# Fitting a helical minibinder to a lipocalin-like protein

The surface covered by this binder is a patchwork of β-strands and loops on a lipocalin-like domain-containing protein from Maribacter. It offers aromatic rings, aliphatic side chains, acidic groups and stretches of backbone that can form hydrogen bonds.

The target sequence is: MRYLFPFLFVMLLGCTDDDLNGDVIIHDIIGKWQLEATKISPGGIVDWTFVDDGVVYEFSKDGTLQLSKWEGCKAPVNGTFAIGEERLYLRFLCNSELYEPVYLISFEESKLILGFLGCIEECSYRFKKID

The binder, a helical miniprotein of 64 residues, starts as: QSPQEELEEILEDYERSGDEEEAREKFFRFMVKYSGSLSAEEIREIKREFPEFYEDPLRRLAQQ

Folding the sequences together gives this model.
């Protein structure tokens, strides 16, 4: 809207609405995803570390979330999720305490990649689709 | 209550009680609660001041 006609095609590339990206990510995330690897580093470069029997996240079309486990909580854990501006917002209760972690969300080679926003170095979680 | 005020309260409670398990749980909930609103500089300062507590959330999230 603030853009001049000569910039219409170029500015469209620079003015992509994050809501469009959020809609695509929501469509792609639906289903069951199992944690298969993590990269956790307080500093320095690390490789993916395999996770055996990782947590399963299930994202449903109605915005509900189920976690197969969460430390200290009665399993399964139920909650909700939302996506906006390449961020995944989770909301769930554990022992009457509210948890609202926020992640950067992306996809690599059909894997779901979450990056914990409370971390300034490397805190990445790679999930495989298991339907 | 601001993130700084909540963090200060966690530390004051720890100094008073000496209950490390309670302090670590409160700090974990703090980091999860504010993960979307803290700046990188603020997180860097938290890591510098409380390195052992900072690593707990990372480890716990990785084990989920």
């Amino acid at each position: 809207m603030r853009y001049l006609f000569p910039f219409l095609f170029v500015m469209l590339l620079g003015c992509t609405d994050d809501d469009l990206n959020g809609d695509v990510i929501i469509h792609d995330i639906i289903g069951k995803w199992q944690l298969e690897a993590t990269k956790i580093s307080p500093g320095g470069i690390v490789d993916w570390t395999f996770v055996d029997d990782g947590v399963v996240y299930e994202f449903s079309k109605d915005g509900t979330l189920q976690l197969s486990k969460w430390e200290g909580c009665k399993a399964p854990v139920n909650g909700t999720f939302a996506i906006g501006e390449e961020r995944l917002y989770l909301r769930f209760l554990c022992n009457s305490e509210l948890y609202e972690p926020v992640y950067l969300i992306s996809f690599e080679e059909s894997k779901l990649i979450l990056g914990f926003l409370g971390c300034i170095e490397e805190c990445s979680y790679r999930f495989k689709k298991i339907d | 209550q601001s993130p700084q005020e909540e963090l200060e309260e966690i530390l004051e409670d720890y100094e008073r009680s000496g209950d490390e398990e309670e302090a670590r749980e409160k700090f974990f909930r703090f980091m999860v609660k504010y993960s979307g609103s803290l700046s990188a500089e603020e997180i860097r300062e938290i890591k510098r001041e409380f390195p052992e507590f900072y690593e707990d959330p990372l480890r716990r999230l990785a084990q989920q």

Every structure and every effect on binding described here comes from calculation rather than experiment. Each candidate carries one or two substitutions in the incumbent, the best design so far, and replaces it only by outperforming it. The starting design is the first incumbent, and the modelling cannot place it reliably on the target.

## Helix 2 and the C-terminal end of the binder

R29L, in the binder's helix 2, is predicted to be deleterious. It trades a long, positively charged side chain for a shorter hydrophobic one. Neither version docks with any certainty, so the decline cannot be traced to a particular contact.

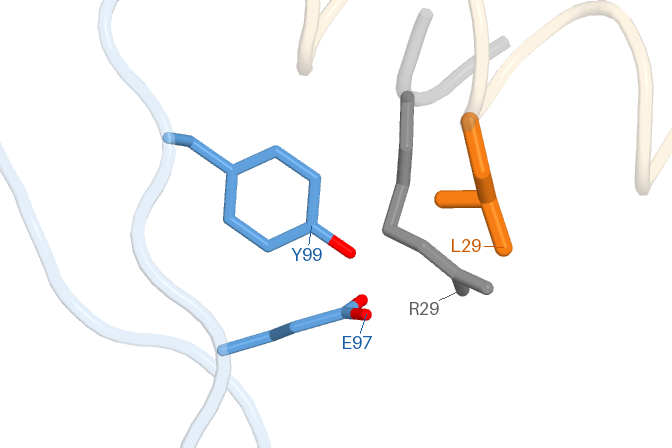
The R29L substitution is shown with target Glu97 and Tyr99, with the old side chain in gray, the new one in orange and the target's residues in blue. Only one of the repeated predictions is pictured each time, with dashes for its possible hydrogen bonds; the discussion ignores those that don't recur across predictions.

L61K, in helix 4, gives a poorer predicted binder. This exchange runs the other way, putting a charge in place of a hydrophobic group. Lysine is generally costly to bury, but the placement remains too uncertain to say whether that matters here.

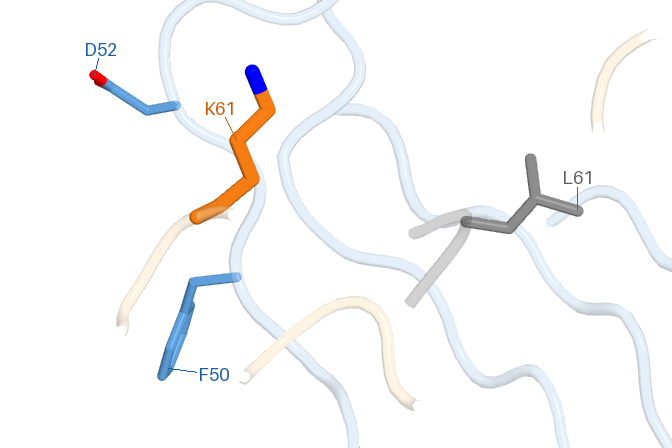
L61K is shown with target Phe50 and Asp52, with the old binder laid onto the new pose.

A62L, at the next position in helix 4, comes out behind in the prediction. Leucine offers more nonpolar surface than alanine and needs more room. The binder still has no dependable position on the target, which leaves the result unexplained.

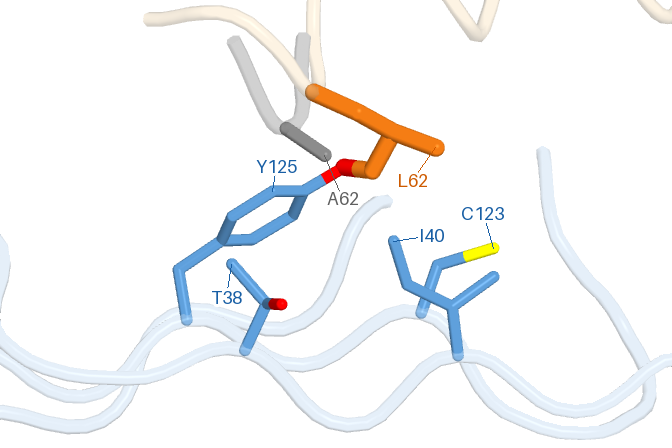
A62L is shown with target Thr38, Ile40, Cys123 and Tyr125.

Q63L/Q64Y is predicted to be neutral. The binder's last two residues, one ending helix 4 and one in the tail beyond it, exchange their amides for an aliphatic and an aromatic side chain. The added hydrophobic surface does not settle the docking, and the starting design remains the incumbent.

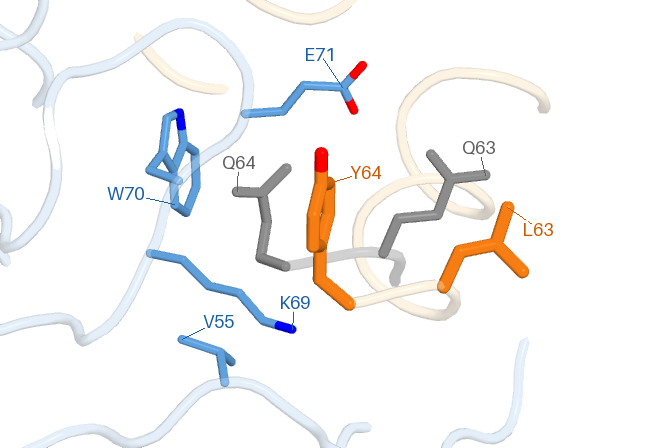
Q63L/Q64Y is shown with target Val55, Lys69, Trp70 and Glu71.

E55M, in helix 4, is predicted to be beneficial. A definite arrangement now emerges, with the binder's Met55 resting against target Pro42. A proline ring presents a nonpolar face and no positive charge to pair with glutamate, so flexible, hydrophobic methionine is plausibly the more suitable neighbour. This candidate becomes the incumbent.

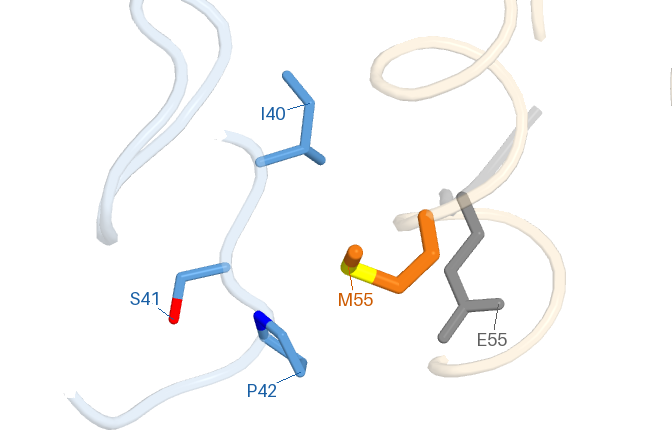
E55M is shown with target Ile40, Ser41 and Pro42.

## The target strand around Tyr99

K33N, in helix 2, is predicted to be strongly advantageous. The binder's Lys33 only grazes target Glu100, whereas Asn33 hydrogen-bonds to the backbone of target Leu98 and Glu100 and lies against Tyr99. Nearby, binder Ser35 gains contact with target Leu117.

Asparagine's short amide can both donate and accept hydrogen bonds, which suits exposed backbone along a strand. The gain probably reflects this precise fit, which the long lysine does not achieve despite having an acidic residue nearby. Asn33 joins Met55 in the incumbent.

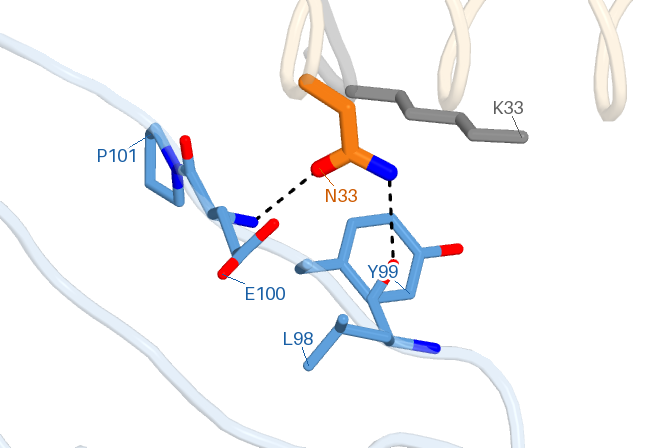
K33N is shown with target Leu98, Tyr99, Glu100 and Pro101.

N33Q/S35F is predicted to be severely damaging. In the incumbent, Asn33 holds the target's backbone, while Ser35, in the loop after helix 2, sits against target Phe116 and Leu117. With both replaced, the binder can no longer be placed reliably. Glutamine may carry the amide too far, or phenylalanine may overfill the space that serine occupies, and this candidate cannot separate the two possibilities.

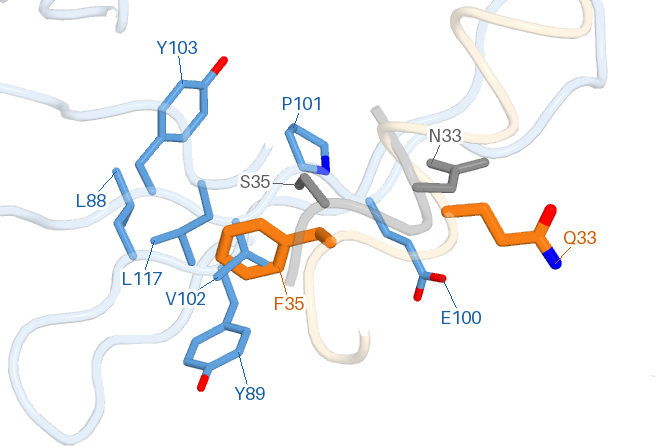
N33Q/S35F is shown with target Leu88, Tyr89, Glu100, Pro101, Val102, Tyr103 and Leu117, with the variant laid onto the earlier design's pose.

## Helix 4, the tail and the region around target Phe116

L58W/Q64R comes out far behind in the prediction. Binder Leu58, in helix 4, nestles against target Phe116, Cys119 and Cys123, and its backbone hydrogen-bonds to Tyr125. Trp58 keeps the nonpolar contacts and reaches Ile40 and Gly118 as well, but loses the hydrogen bond.

In the tail, Gln64 contacts target Val55 and Trp70 and makes hydrogen bonds with Val55, Lys69 and Glu71, while Arg64 merely brushes Lys69. Binder Tyr54 also loses its bond to the backbone of target Ile120, and binder Ala62 leaves target Ile40. Either substitution could be responsible, but a large ring touching more residues is evidently no guarantee of a better fit.

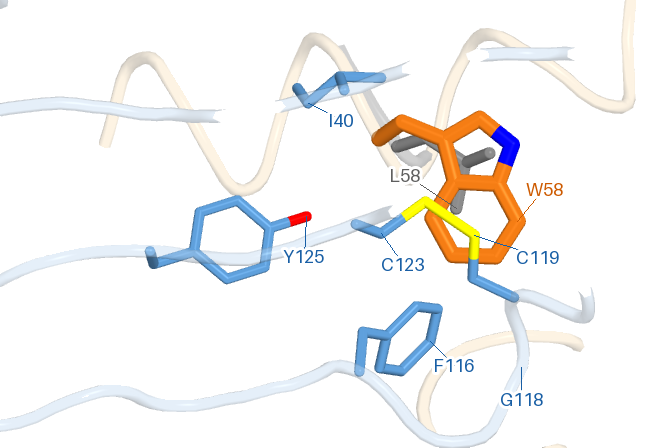
L58W is shown with target Ile40, Phe116, Gly118, Cys119, Cys123 and Tyr125.

V32A/Q64M yields a much poorer predicted binder. Binder Val32, in helix 2, fits against target Tyr99 and Pro101, whereas the smaller alanine makes only glancing contacts with these and neighbouring residues. Met64 has no lasting contact to replace those of glutamine. Binder Asn33 also slips off target Tyr99, and Ala62 shifts from target Ile40 to Tyr125. The interface appears to loosen at both substituted sites, so the loss cannot be assigned to one.

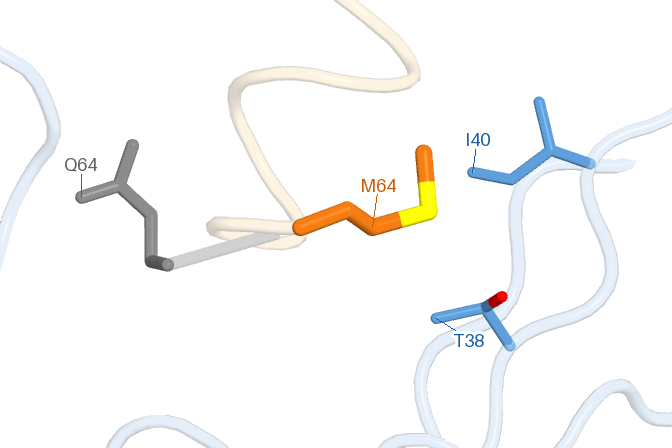
Q64M is shown with target Thr38 and Ile40, with the old binder laid onto the new pose.

Y54F/L61M, both in helix 4, is predicted to be very harmful. Binder Tyr54 hydrogen-bonds to the backbone of target Ile120, and phenylalanine, lacking the hydroxyl, keeps no stable hold on the target. Met61 retains leucine's contacts with target Trp70 and Phe116 but exchanges Tyr125 for Tyr103.

The disturbance spreads: binder Phe28 leaves target Trp70, Leu58 leaves Phe116, and Lys47 loses its salt bridge to Glu121. The missing hydroxyl is an appealing explanation, although the methionine may contribute just as much.

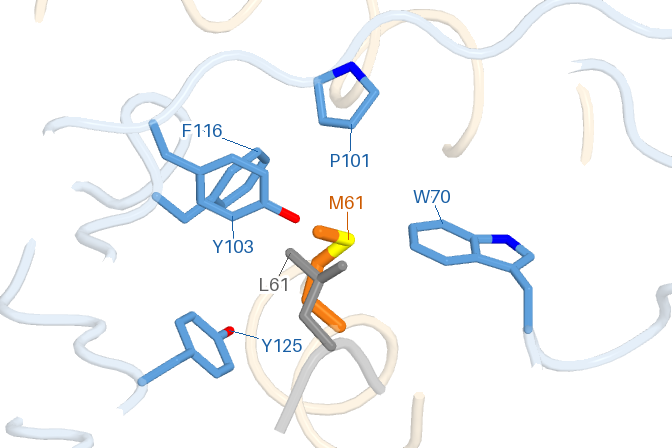
L61M is shown with target Trp70, Pro101, Tyr103, Phe116 and Tyr125.

P57L/Q63R, also in helix 4, is a much better predicted binder. Neither original residue engages the target consistently. Leu57 now lightly touches target Gly118, and Arg63 forms a salt bridge with target Glu71.

The neighbouring contacts rearrange too. Binder Leu58 moves from target Phe116 and Cys119 to Ile40 and Pro42, the backbone of binder Leu61 gains a hydrogen bond to Tyr125, and binder Ser35 releases Leu117. The new charge pair may help, and removing a proline, which restricts the backbone, may let the helix seat differently. Both substitutions are carried into the new incumbent.

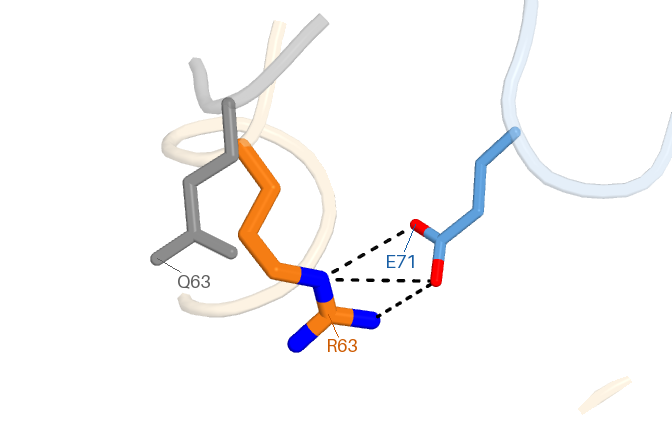
Q63R is shown with target Glu71.

## Helix 3 and the target loop around Ile120

A40L/L61F is predicted to be deleterious. In helix 3, the binder's Ala40 just skims target Ile120, and leucine does little more, skimming Cys119 as well. In helix 4, Phe61 preserves leucine's contact with target Phe116 and the backbone hydrogen bond to Tyr125, and it also leans on Tyr125. Binder Arg29 even gains a bond to the backbone of target Leu98. These contacts do not account for the decline, and neither substitution is tested alone.

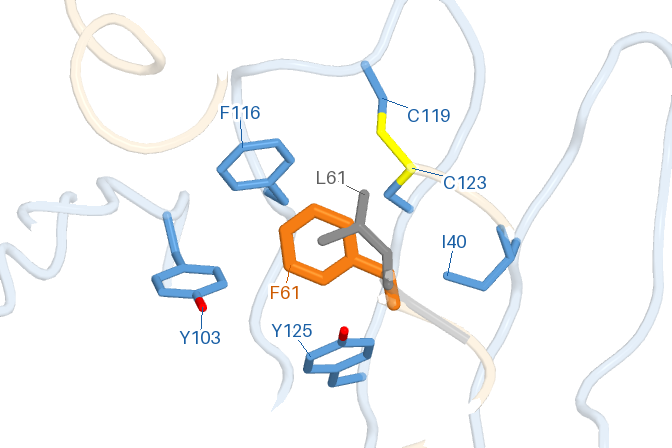
L61F is shown with target Ile40, Tyr103, Phe116, Cys119, Cys123 and Tyr125.

R44Y, in helix 3, is predicted to be tolerated, with no clear gain. Arginine and tyrosine both lie against target Ile120, and binder Gln64 picks up a contact with target Trp70. Arginine's aliphatic stem and tyrosine's ring can each cover a nonpolar side chain, which may be all that this position needs. The incumbent keeps Arg44.

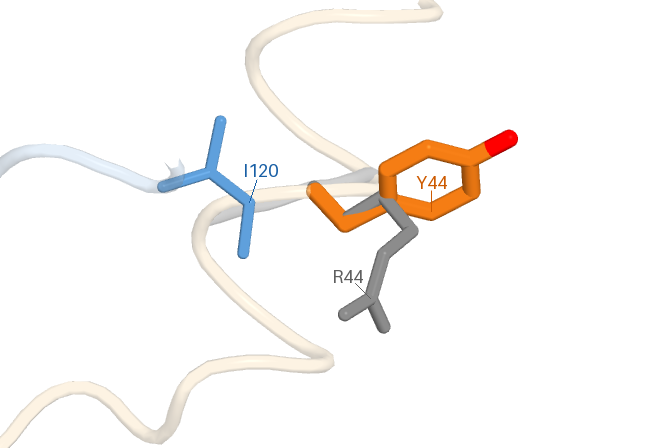
R44Y is shown with target Ile120.

A40W is predicted to be neutral. Tryptophan turns alanine's faint touch on target Ile120 into real packing, and binder Lys47 and Tyr54 close in on the same residue. Since binder Ile43 and Arg44 already contact Ile120, further cover may have little to offer. The tolerance for so large a side chain hints that Phe61 was the problem in A40L/L61F, though tryptophan is an imperfect stand-in for leucine. Ala40 stays.

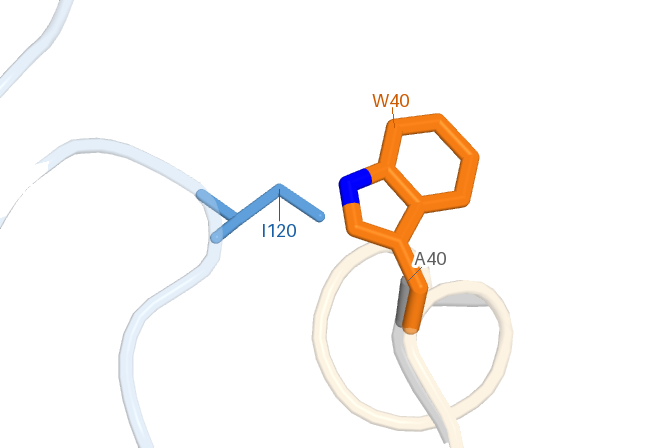
A40W is shown with target Ile120.

## Around target Tyr99, Glu71 and Phe116

E25Q, in helix 2, is predicted to be harmless but brings no advantage. Binder Glu25 hardly reaches target Tyr99, while Gln25 forms a hydrogen bond with it. A bond at the rim of an interface competes with water, which could explain why it adds so little. The incumbent is unchanged.

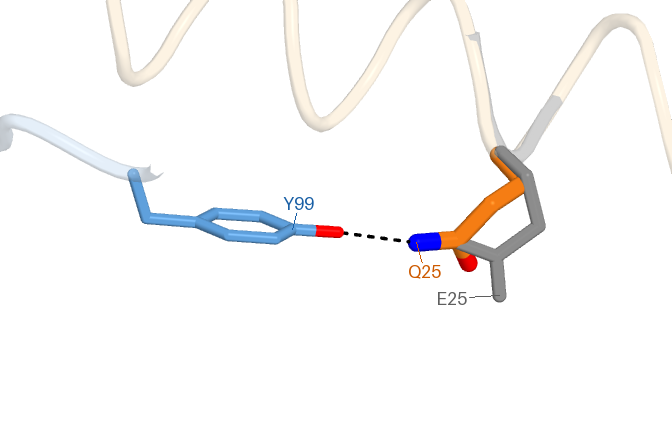
E25Q is shown with target Tyr99.

R63A comes out level in the prediction. Alanine gives up the salt bridge to target Glu71 and makes no steady contact in its place. That bridge therefore seems dispensable, perhaps because it is exposed or because binder Arg60 also pairs with Glu71. By inference, the large gain from P57L/Q63R owes more to replacing the proline than to the new charge. The incumbent retains Arg63.

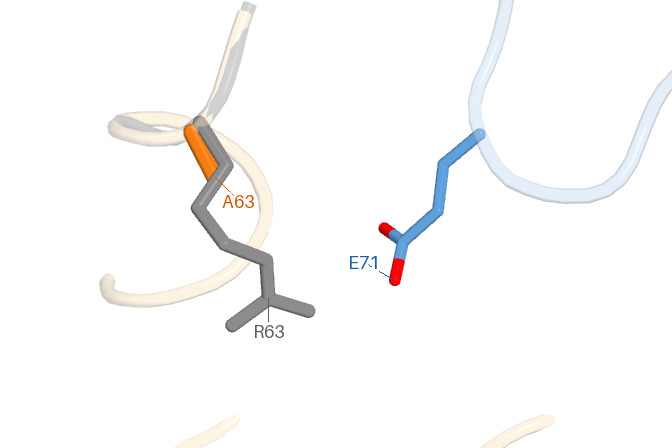
R63A is shown with target Glu71.

V32K is predicted to be highly damaging. Valine sits compactly against target Tyr99 and Pro101. Lysine keeps Tyr99 but leaves Pro101, stretching to Trp70 and Phe116 and hydrogen-bonding to Tyr103. Binder Met31 and Ser35 gain contacts with target Gly118 and Leu117, respectively, while Gln64 loses its backbone pairing with target Val55.

This single substitution shows that position 32 is sensitive in the model. Burying a charge among aromatic rings probably costs more than the new contacts return. Together with the earlier alanine candidate, it suggests a site that suits a hydrophobic side chain of about valine's size.

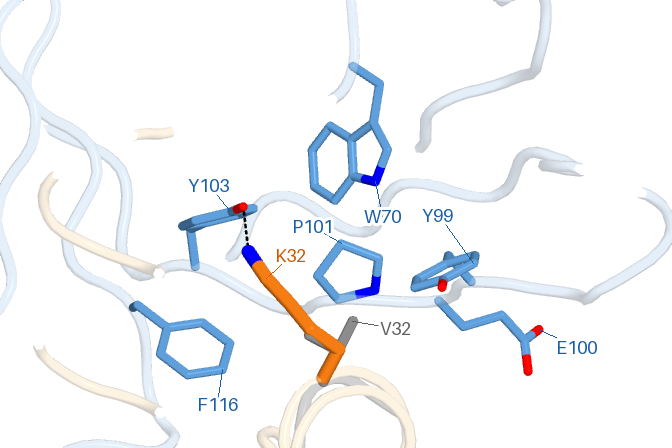
V32K is shown with target Trp70, Tyr99, Glu100, Pro101, Tyr103 and Phe116.

R29Q is predicted to be neutral. Binder Arg29 lies along target Glu97 and Tyr99 and forms a salt bridge with the glutamate. Glutamine stays against Tyr99 and instead hydrogen-bonds to Glu97 and the backbone of Leu98. Polar bonding appears to matter more here than charge. That would also fit the setback with R29L, although that candidate had no reliable placement. Arg29 remains.

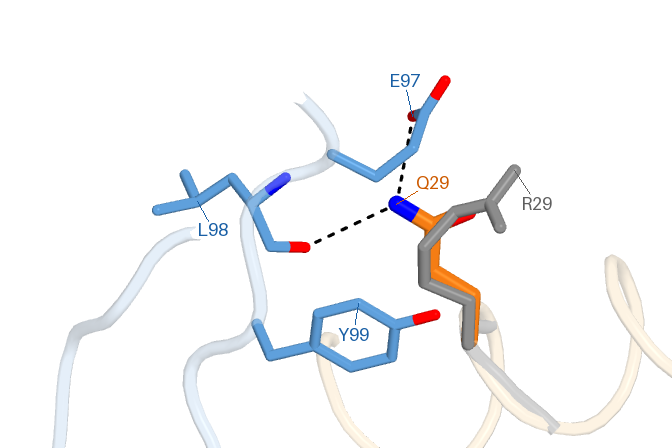
R29Q is shown with target Glu97, Leu98 and Tyr99.

M31N/S35V gives a far poorer predicted binder. Met31, in helix 2, has only marginal contact with target Phe116 and Gly118, and asparagine keeps just a trace of the former. Ser35 hydrogen-bonds to the backbone of target Val102 and touches Phe116. Valine contacts Phe116, Leu117 and Gly118, but has no hydroxyl to keep that bond.

Elsewhere, binder Phe28 leaves target Tyr99, Ile43 leaves Cys119, and Gln64 loses its pairing with Val55. New contacts from Lys47 to target Ile120 and from Gln64 to Trp70 do not compensate. Losing the serine's bond may be the cause, but a polar residue at position 31 could also unsettle the binder's own fold.

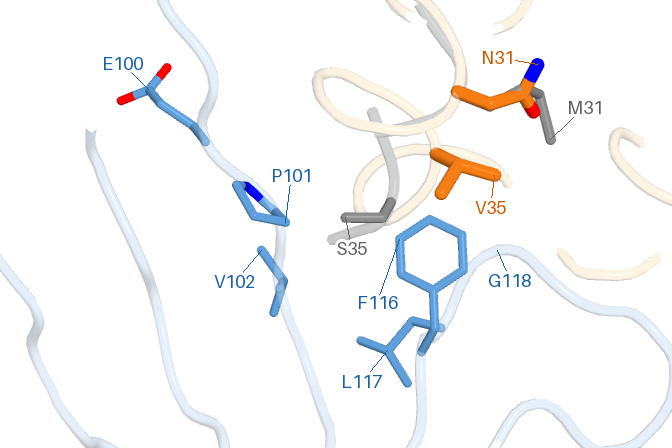
M31N/S35V is shown with target Glu100, Pro101, Val102, Phe116, Leu117 and Gly118.

## The interface as a whole

The best design carries K33N/E55M/P57L/Q63R. It is a far better predicted binder than the starting design, and its interface is modelled with confidence.

Its sequence is: QSPQEELEEILEDYERSGDEEEAREKFFRFMVNYSGSLSAEEIREIKREFPEFYMDLLRRLARQ

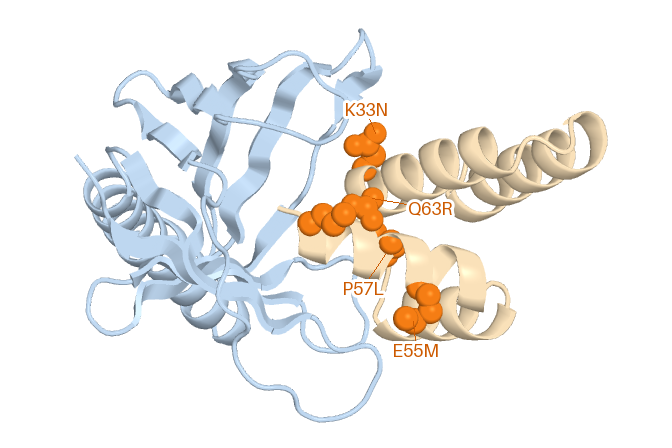
The whole final complex is shown with the target in pale blue, the binder in pale orange and the side chains that differ from the start as orange spheres.

Along the target's Tyr99 strand, the predictions favor a close match of shape and hydrogen bonding. Binder Asn33 supplies a short amide for the backbone of target Leu98 and Glu100, and Val32 supplies a compact hydrophobic group for Tyr99 and Pro101. These two positions have the clearest support from single substitutions. Beside them, binder Phe28 covers target Trp70 and Tyr99, and position 29 accepts either arginine or glutamine opposite Glu97.

At target Ile40 and Pro42, the predictions favor nonpolar side chains on helix 4: methionine rather than glutamate at position 55, supported by Leu58 and Ala62. Leucine also appears preferable to proline at 57. Binder Leu61 meets target Phe116, and no candidate that replaces it improves.

The predictions also lean toward keeping the polar residues that engage the target's backbone: binder Ser35 with Val102, Tyr54 with Ile120 and Gln64 with Val55. This evidence is weaker, because each was replaced only alongside another residue. Binder Ile43 and Arg44 cover the target's Ile120 loop, and Lys47 pairs with its Glu121.

Extra bulk near target Ile120, a hydrogen bond from position 25 and the salt bridge from position 63 make little predicted difference. The changes to avoid are a lysine at position 32 and, more tentatively, large rings at 35, 58 or 61 and any substitution that trades a well-placed backbone hydrogen bond for more hydrophobic contact.